The surface covered by this nanobody is a helix and its flanking loops on RuvX, a Holliday junction resolvase from Gammaproteobacteria. Exposed hydrophobic side chains run along the helix, bordered by charged residues, many of them acidic.

Target sequence: MNKAQVVICFDYGTSKIGVCVGETVTGSANLLDVIDNDRFLADSLKIIFLEWRPDLCIVGEPESPSEDFKKGKKSFVNLIKTEFNLPIEYADETLSSQTVPKETSKHLLDSYSAKIIFEGWFNKK

Starting nanobody: QVQLQESGGGLVQAGGSLRLSCAASGNTLSSKPVGWYRQAPGKEREFVAAISRRGDTLYADSVKGRFTISRDNAKNTVYLQMNSLKPEDTAVYYCASRYNRYWGQGTQVTVSS

Computed backbone of the complex, before any changes:
Amino acid sequence: MNKAQVVICFDYGTSKIGVCVGETVTGSANLLDVIDNDRFLADSLKIIFLEWRPDLCIVGEPESPSEDFKKGKKSFVNLIKTEFNLPIEYADETLSSQTVPKETSKHLLDSYSAKIIFEGWFNKK
Amino acid sequence: QVQLQESGGGLVQAGGSLRLSCAASGNTLSSKPVGWYRQAPGKEREFVAAISRRGDTLYADSVKGRFTISRDNAKNTVYLQMNSLKPEDTAVYYCASRYNRYWGQGTQVTVSS
Repeated sequence: MNKAQVVICFDYGTSKIGVCVGETVTGSANLLDVIDNDRFLADSLKIIFLEWRPDLCIVGEPESPSEDFKKGKKSFVNLIKTEFNLPIEYADETLSSQTVPKETSKHLLDSYSAKIIFEGWFNKK
Repeated sequence: QVQLQESGGGLVQAGGSLRLSCAASGNTLSSKPVGWYRQAPGKEREFVAAISRRGDTLYADSVKGRFTISRDNAKNTVYLQMNSLKPEDTAVYYCASRYNRYWGQGTQVTVSS
């Protein structure tokens, strides 16, 4: 019986990745610190997965992504599948960008974007 | 603002032991995972050990059984006990917090044969 399941949702970005941990029993979500999409990405994921031990990762699907975005996201997804042996599901990203200054807004929106991704995925199950 | 300070490095003979400390100003480590990394001359920085906020641990294969990571949340400090040291352990050792977003300055460990 599939009772409790811990999922980690990612709002992939070429520079930064928003992260949310969701629990499927309660439908609750915990925002995690944004991680840098740099040469230490695999180490950052290792630590996140040690701490939360998810059963599933969820990655947002934005509309009309650039080619560089698509290539980077594919590499990110392959890293999770092959190095960490975790399944991936995709969820439509709800538009989250608003009028706040972009740099500050992106960090706040990235924190909420991963939560919105979890909520959309969870509500469709 | 997060500031991490490594200490406890030095020169030691092979077979010896050292204990590294990673201390933070403020409340940074008490609720955060912490990792230890090392970088030998001419090599890329590599993972050594990590501890979750709840105390679960992970080690690189090259140090399992010799190194022990631990935390003391009351002192806001994470430790790396390094036993049975080998010349191959010679490196600058770094601690990092918040999923590798904050790094210390490093402490040198030199193991002589």

All structures and outcomes here are computed, and none comes from the bench. Residues are numbered sequentially along each chain, without an antibody numbering scheme. Every mutation is in the nanobody, and each mutant is built on and compared with the current lead, the best design so far.

## Mutant 1: positions 53 and 101

The mutations are arginine 53 to tyrosine and arginine 101 to methionine. In CDR2, Arg53 forms a salt bridge with target Glu51 and touches target Trp52. In CDR3, Arg101 pairs with target Asp36 and hydrogen-bonds to the backbone of target Val34, close to the target's positive Lys16.

This mutant is flagged as probably binding far more loosely than the current lead. It has no reliable placement on the target, so the loss cannot be traced to either mutation.

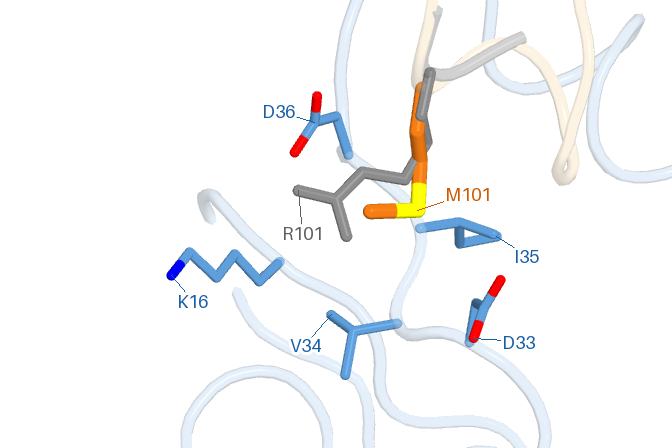
Arginine 101 to methionine, with the old side chain gray, the new one orange, and target residues including Lys16, Val34 and Asp36 blue. Throughout, dashed lines are the polar contacts of just the one model drawn; the text counts only contacts that most of the models share.

## Mutant 2: positions 57 and 101

Threonine 57 to valine accompanies arginine 101 to glutamine. Thr57 only grazes target Leu50, while Arg101 holds target Val34 and Asp36.

The mutations compromise predicted affinity. Val57 remains peripheral, and Gln101 keeps the backbone hydrogen bond but cannot form the salt bridge. The nanobody's Tyr99 also loses its hydrogen bond to target Glu51. A neutral amide probably replaces only part of what arginine offers this acidic loop.

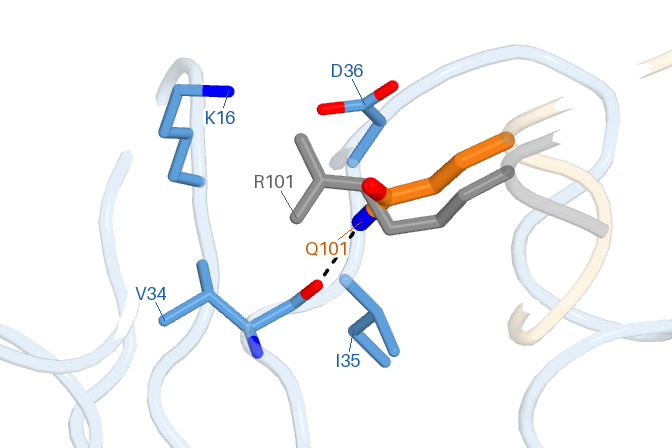
Arginine 101 to glutamine, with target Lys16, Val34, Ile35 and Asp36.

## Mutant 3: positions 33 and 54

Next come proline 33 to threonine and arginine 54 to isoleucine. Pro33, in CDR1, rests against target Ile47 and Glu51, and Arg54 hydrogen-bonds to that glutamate's backbone.

The pair is predicted to be detrimental to binding. Thr33 still meets Ile47 and adds a hydrogen bond to Glu51, while Ile54 finds no lasting partner. With a bond gained and a bond lost, the contacts do not clearly explain the decline.

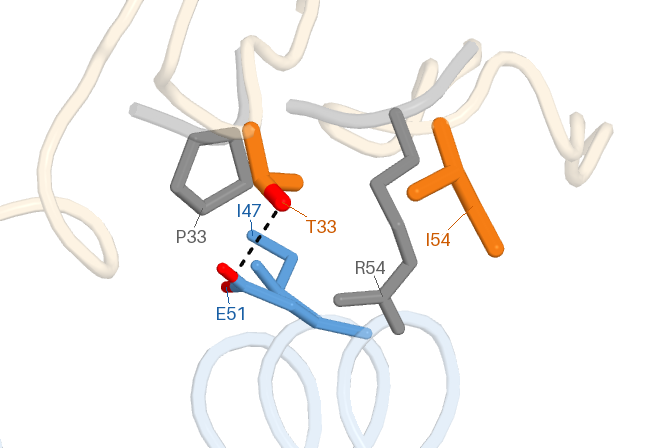
Proline 33 to threonine and arginine 54 to isoleucine, with target Ile47 and Glu51.

## Mutant 4: positions 58 and 99

This mutant combines leucine 58 to glycine with tyrosine 99 to phenylalanine. Leu58 leans on target Lys46. Tyr99 nestles among the target's Asp33, Ile35, Ile47 and Ile48, hydrogen-bonding to Glu51 and, through its own backbone, to Ser44.

The computed verdict is strongly detrimental, and no dependable binding arrangement emerges. Phenylalanine lacks the hydroxyl and glycine removes a whole side chain, so either loss could be responsible.

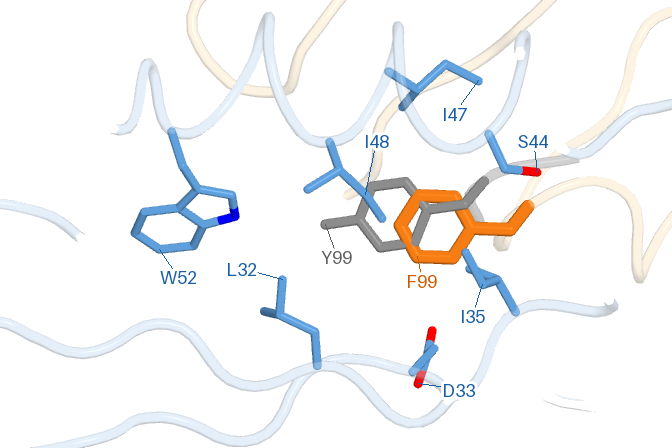
Tyrosine 99 to phenylalanine, with target residues including Asp33, Ile35, Ile47 and Ile48.

## Mutant 5: positions 99 and 101

Tyrosine 99 to arginine and arginine 101 to tyrosine exchange the ring lying among the target's isoleucines with the charge facing target Asp36.

Predicted affinity turns out far lower, and the nanobody's position becomes uncertain. CDR3 keeps its overall composition, which suggests that the location of each chemical group matters.

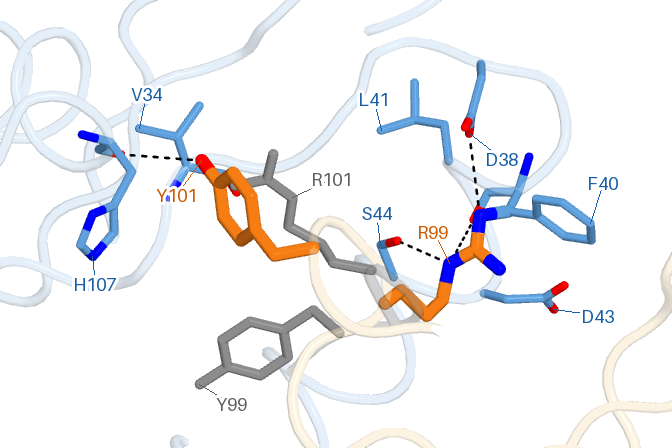
Tyrosine 99 to arginine and arginine 101 to tyrosine, with target residues including Val34, Asp38, Phe40 and Ser44.

## Mutant 6: positions 56 and 99

Aspartate 56 to asparagine comes with tyrosine 99 to valine. Asp56 touches target Leu50 and forms a salt bridge with the target's Arg53, while Tyr99 spans the target's helix and loop.

Calculations indicate that the pair strongly disfavors complex formation. No trustworthy geometry is available to inspect. Valine may be too short to stand in for the ring, though the lost charge at 56 could also contribute.

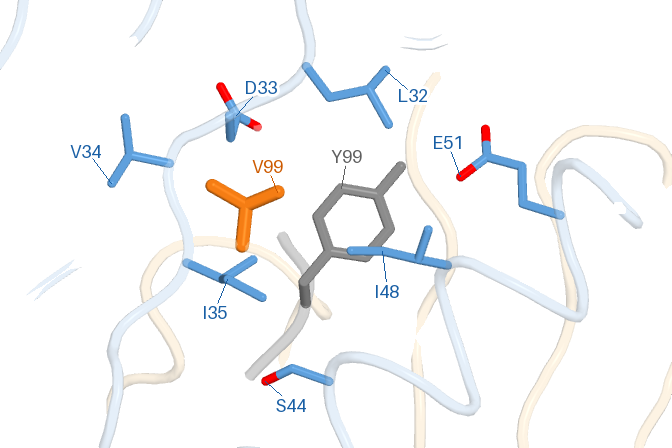
Tyrosine 99 to valine, laid onto the earlier design's pose, with target residues including Ile35, Ser44, Ile48 and Glu51.

## Mutant 7: positions 33 and 98

The mutations are proline 33 to alanine and arginine 98 to asparagine. Pro33 contacts target Ile47 and Glu51, and Arg98 forms a salt bridge with target Asp33.

This mutant is flagged as probably tighter in the prediction, and it becomes the current lead. Ala33 just brushes Ile47, while Asn98 lies against Asp33 and hydrogen-bonds to it. In the framework, Glu44 gains a salt bridge with target Arg39, and Phe47 meets target Asp43. The smaller residues may let the framework settle closer, but neither earns the credit alone.

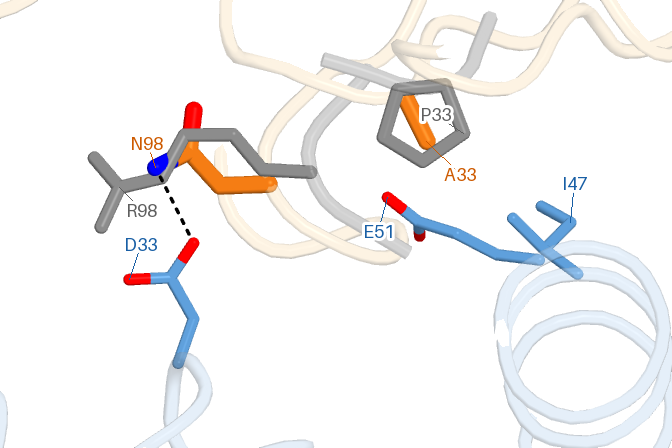
Arginine 98 to asparagine and proline 33 to alanine, with target Asp33, Ile47 and Glu51.

## Mutant 8: positions 99 and 101

Tyrosine 99 to arginine and arginine 101 to tyrosine are now applied to the new lead. Here Tyr99 also reaches target Leu32, and Arg101 engages target His107 as well as Asp36.

The exchange severely compromises predicted affinity, again leaving no convincing placement. A plausible cause is the cost of putting a charge among hydrophobic side chains while removing one from an acidic partner.

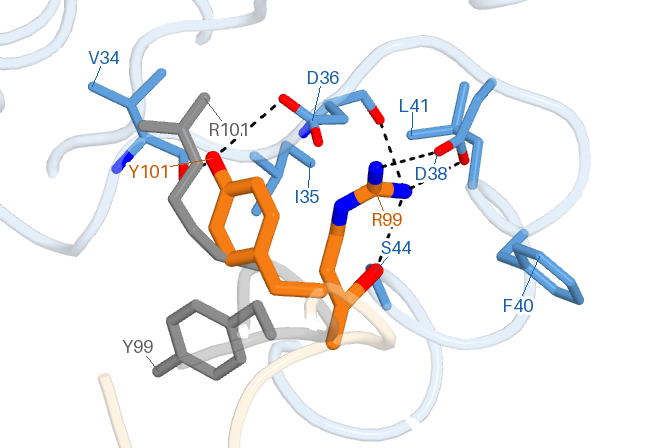
Tyrosine 99 to arginine and arginine 101 to tyrosine, with target residues including Ile35, Asp36, Asp38 and Phe40.

## Mutant 9: positions 58 and 101

Leucine 58 to isoleucine joins arginine 101 to serine. Leu58 touches target Lys46, and Arg101 bonds with target Asp36 and His107.

Applied to this lead, the mutations are predicted to be detrimental. Ile58 preserves its contact, but Ser101 manages only a hydrogen bond to the backbone of target Val34. The nanobody's Lys32 loses a salt bridge with target Asp33, and its Tyr99 leaves target Ile35. Losing arginine's charge and reach is the likelier cause.

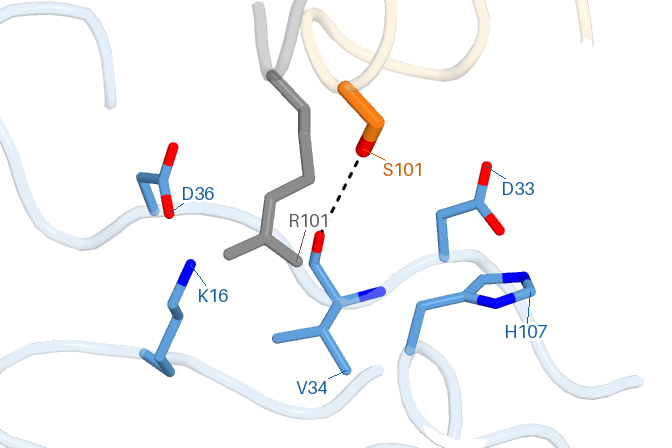
Arginine 101 to serine, with target residues including Val34, Asp36 and His107.

## Mutant 10: positions 53 and 101

Arginine 53 to glutamate and arginine 101 to tyrosine replace the salt-bridge partners of target Glu51 and Asp36, respectively.

The computed verdict is detrimental. Glu53 hydrogen-bonds to Glu51 through its own backbone but brings like charges together. Tyr101 rests on target His107 without bonding to Asp36. Both mutations plausibly worsen the match to an acidic surface.

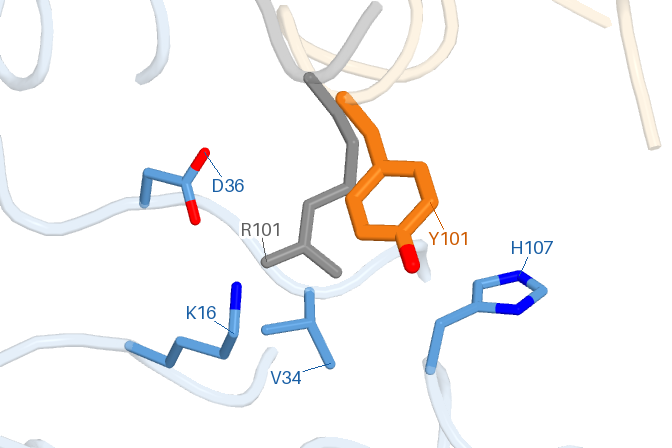
Arginine 101 to tyrosine, with target Lys16, Val34, Asp36 and His107.

## Mutant 11: positions 99 and 101

Tyrosine 99 to lysine is paired with arginine 101 to glutamine. Tyr99 covers the hydrophobic patch around target Ile48, and Arg101 pairs with target Asp36.

Modelled affinity turns out much lower, with no well-defined complex. Lysine is probably a poor fit for that patch, and glutamine cannot supply the salt bridge.

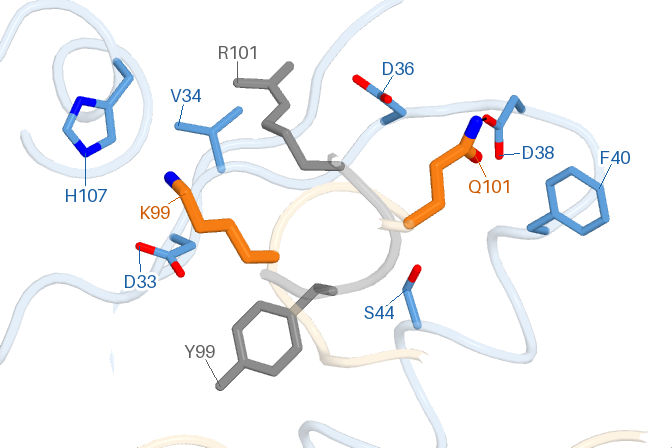
Tyrosine 99 to lysine and arginine 101 to glutamine, with target residues including Asp33, Asp36, Phe40 and Ser44.

## Mutant 12: positions 98 and 101

This mutant carries asparagine 98 to glutamate and arginine 101 to tyrosine. Asn98 hydrogen-bonds to target Asp33, while Arg101 holds target Asp36 and His107.

Calculations indicate that the pair strongly disfavors complex formation. Glu98 presses a negative charge against Asp33, and Tyr101 retains only the contact with His107. The drop is larger than in mutant 10, which shares Tyr101, suggesting that repulsion at 98 is especially costly.

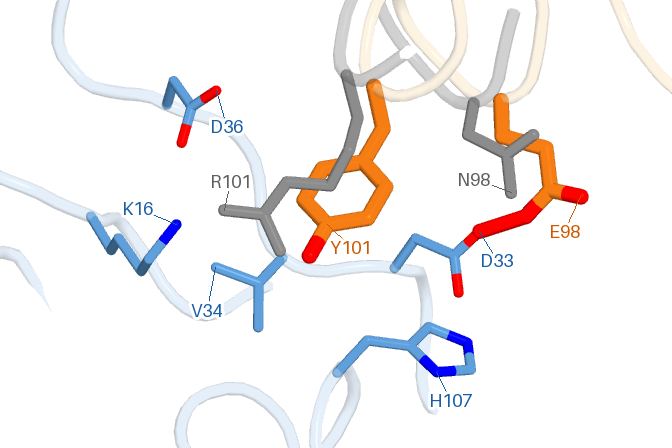
Arginine 101 to tyrosine and asparagine 98 to glutamate, with target residues including Asp33, Asp36 and His107.

## Mutant 13: positions 98 and 101

Now asparagine 98 to histidine accompanies arginine 101 to tyrosine, again replacing the partners of target Asp33 and Asp36.

The prediction flags this mutant as probably looser than the current lead. His98 touches Asp33 and Tyr101 touches Asp36, but the hydrogen bonds and salt bridge are gone. Histidine avoids glutamate's repulsion, which likely explains why the loss is milder than in mutant 12.

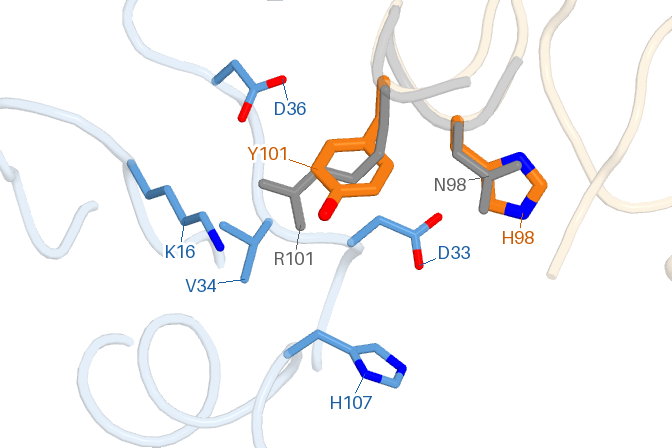
Arginine 101 to tyrosine and asparagine 98 to histidine, with target residues including Asp33, Asp36 and His107.

## Mutant 14: positions 56 and 57

The mutations are aspartate 56 to leucine and threonine 57 to glycine. Asp56 pairs with target Arg53 and touches target Leu50, which Thr57 skims.

Together they compromise predicted affinity. The Leu50 contacts survive, but the salt bridge does not. Target Glu51 switches salt-bridge partner from the nanobody's Arg53 to its Arg54 and loses the hydrogen bond from Tyr99. The missing charge and a flexible glycine may rearrange CDR2.

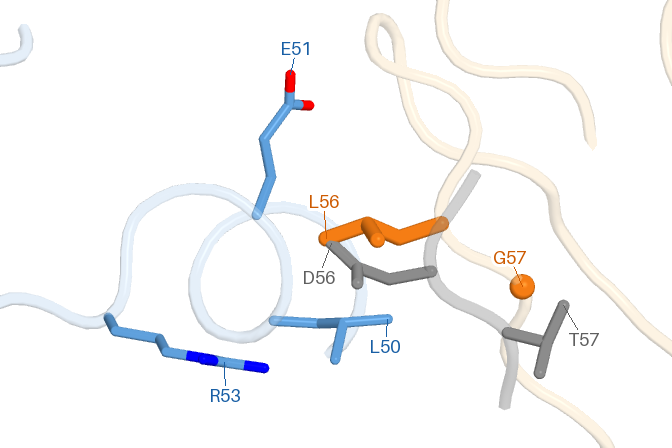
Aspartate 56 to leucine and threonine 57 to glycine, with target Leu50, Glu51 and Arg53.

## Mutant 15: positions 53 and 54

Arginine 53 to threonine comes with arginine 54 to glycine. The nanobody's Arg53 pairs with target Glu51 and touches target Trp52, while Arg54 now sits near the target's own Arg53.

The pair is predicted to be beneficial for binding, and both mutations are carried forward. Thr53 fits against Glu51 with a hydrogen bond, and Gly54 makes no persistent contact. A short polar residue apparently suffices at 53, and relief of charge repulsion may help, though the effects cannot be separated.

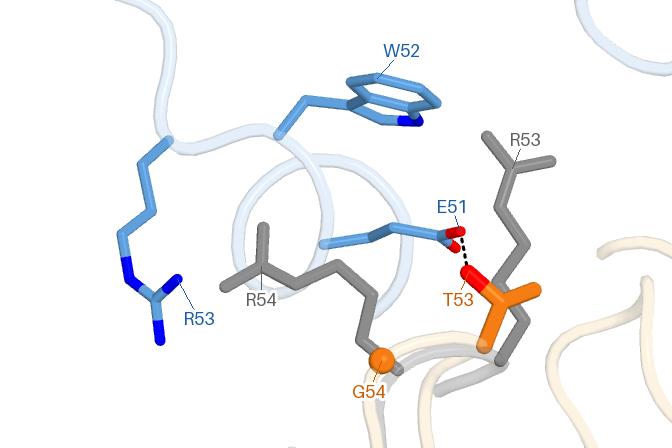
Arginine 53 to threonine and arginine 54 to glycine, with target Glu51, Trp52 and Arg53.

## Mutant 16: positions 54 and 98

Glycine 54 to arginine joins asparagine 98 to isoleucine. Gly54 has no regular partner, and Asn98 hydrogen-bonds to target Asp33.

The computed verdict is beneficial, making this the current lead. The nanobody shifts, and Ile98 settles against the target's Ser44, Ile47 and Ile48. Tyr99 gives up Ser44 and Ile47 and gains target Leu32. Elsewhere, Phe47 reaches target Phe40, Ser52 reaches target Ile47, and Tyr37 leaves target Asp43. Arg54 touches target Glu51, though it is again near target Arg53. Better hydrophobic coverage of the helix is a likely reason, but Arg54 may share the credit.

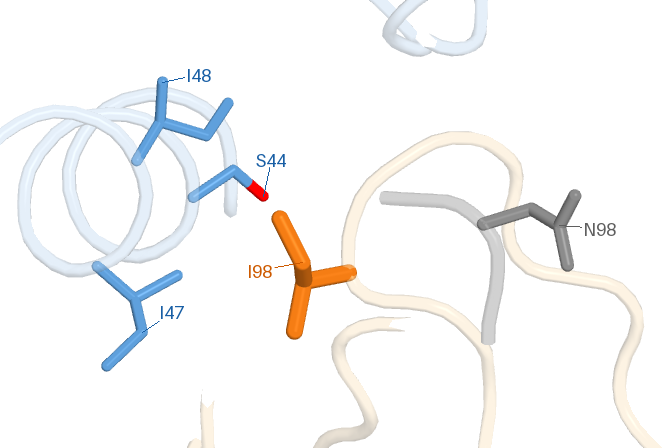
Asparagine 98 to isoleucine, with the old binder laid onto the new pose beside target Ser44, Ile47 and Ile48.

## Mutant 17: positions 53 and 99

This mutant combines threonine 53 to tyrosine with tyrosine 99 to serine. Thr53 hydrogen-bonds to target Glu51, and Tyr99 contacts the target's Leu32, Asp33, Ile35 and Ile48.

Predicted affinity turns out lower. Tyr53 hardly meets Glu51, and Ser99 keeps only Asp33. The lost hydrogen bond and hydrophobic contacts probably both matter.

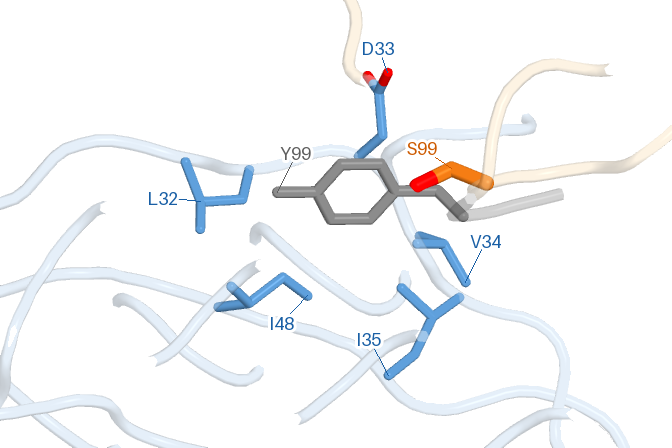
Tyrosine 99 to serine, with target residues including Leu32, Asp33, Ile35 and Ile48.

## Mutant 18: positions 52 and 100

The mutations are serine 52 to arginine and asparagine 100 to methionine. Ser52 sits against target Ile47 and Glu51, and Asn100 lightly brushes target Val34.

Calculations indicate that the pair strongly disfavors complex formation. Arg52 adds a salt bridge with Glu51, and Met100 meets target Lys16 and Val34, but Arg54 leaves Glu51 and Ile98 leaves target Ile48. The bulkier residues may displace their neighbors, although the contacts do not explain so large a loss.

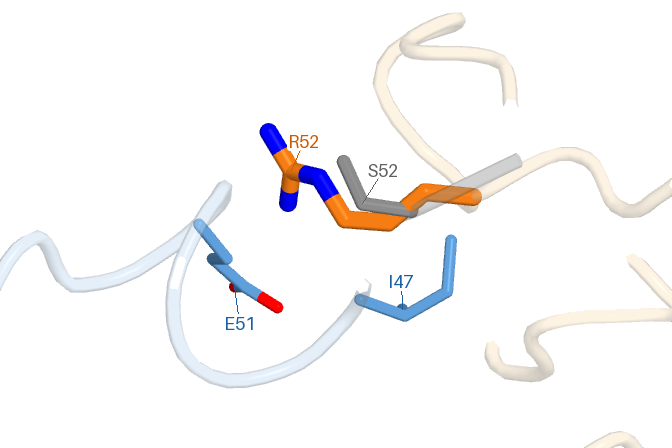
Serine 52 to arginine, with target Ile47 and Glu51.

## What the predictions favor

The best design is mutant 16, predicted to bind far better than the starting nanobody. Its net mutations are proline 33 to alanine, arginine 53 to threonine and arginine 98 to isoleucine, with position 54 back at arginine.

Final sequence: QVQLQESGGGLVQAGGSLRLSCAASGNTLSSKAVGWYRQAPGKEREFVAAISTRGDTLYADSVKGRFTISRDNAKNTVYLQMNSLKPEDTAVYYCASIYNRYWGQGTQVTVSS

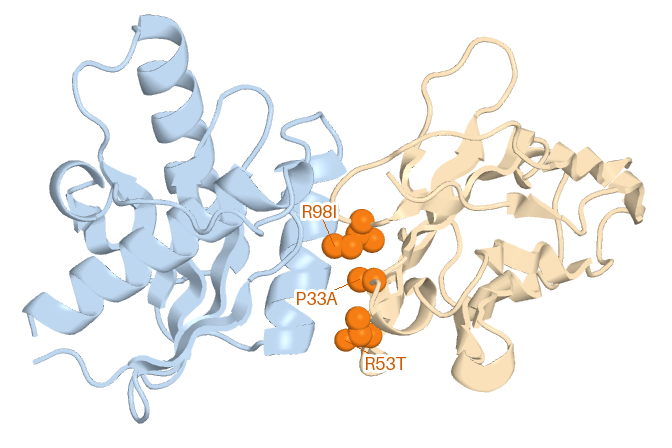
The final complex, with the target pale blue, the nanobody pale orange, and side chains that differ from the start as orange spheres.

The predictions favor a hydrophobic center in CDR3: isoleucine at 98 against target Ile47 and Ile48, and tyrosine at 99 reaching target Leu32 and Ile35. Beside it they favor arginine at 101 facing the acidic loop, where it ends up with a salt bridge to target Asp38 and a backbone hydrogen bond to target Asp36. Every mutant replacing Tyr99 or Arg101 fares worse, although each carries a second mutation.

In CDR2, the favored design has small polar residues at 52 and 53 beside target Glu51, and it retains Asp56 and Leu58. The framework covers the other end of the helix, with Tyr37, Arg45, Phe47 and Trp103 around target Phe40 and Glu44 paired with target Arg39. In CDR1, alanine serves at 33, and Lys32 pairs with target Asp33.

The predictions argue against negative charges facing target Asp33 or Glu51, charged or small residues at 99, neutral residues at 101, and added bulk at 52 and 100 together. They also favor overall fit above any single salt bridge, since mutants 7 and 15 each give one up and improve, while mutant 18 gains one and falls far behind.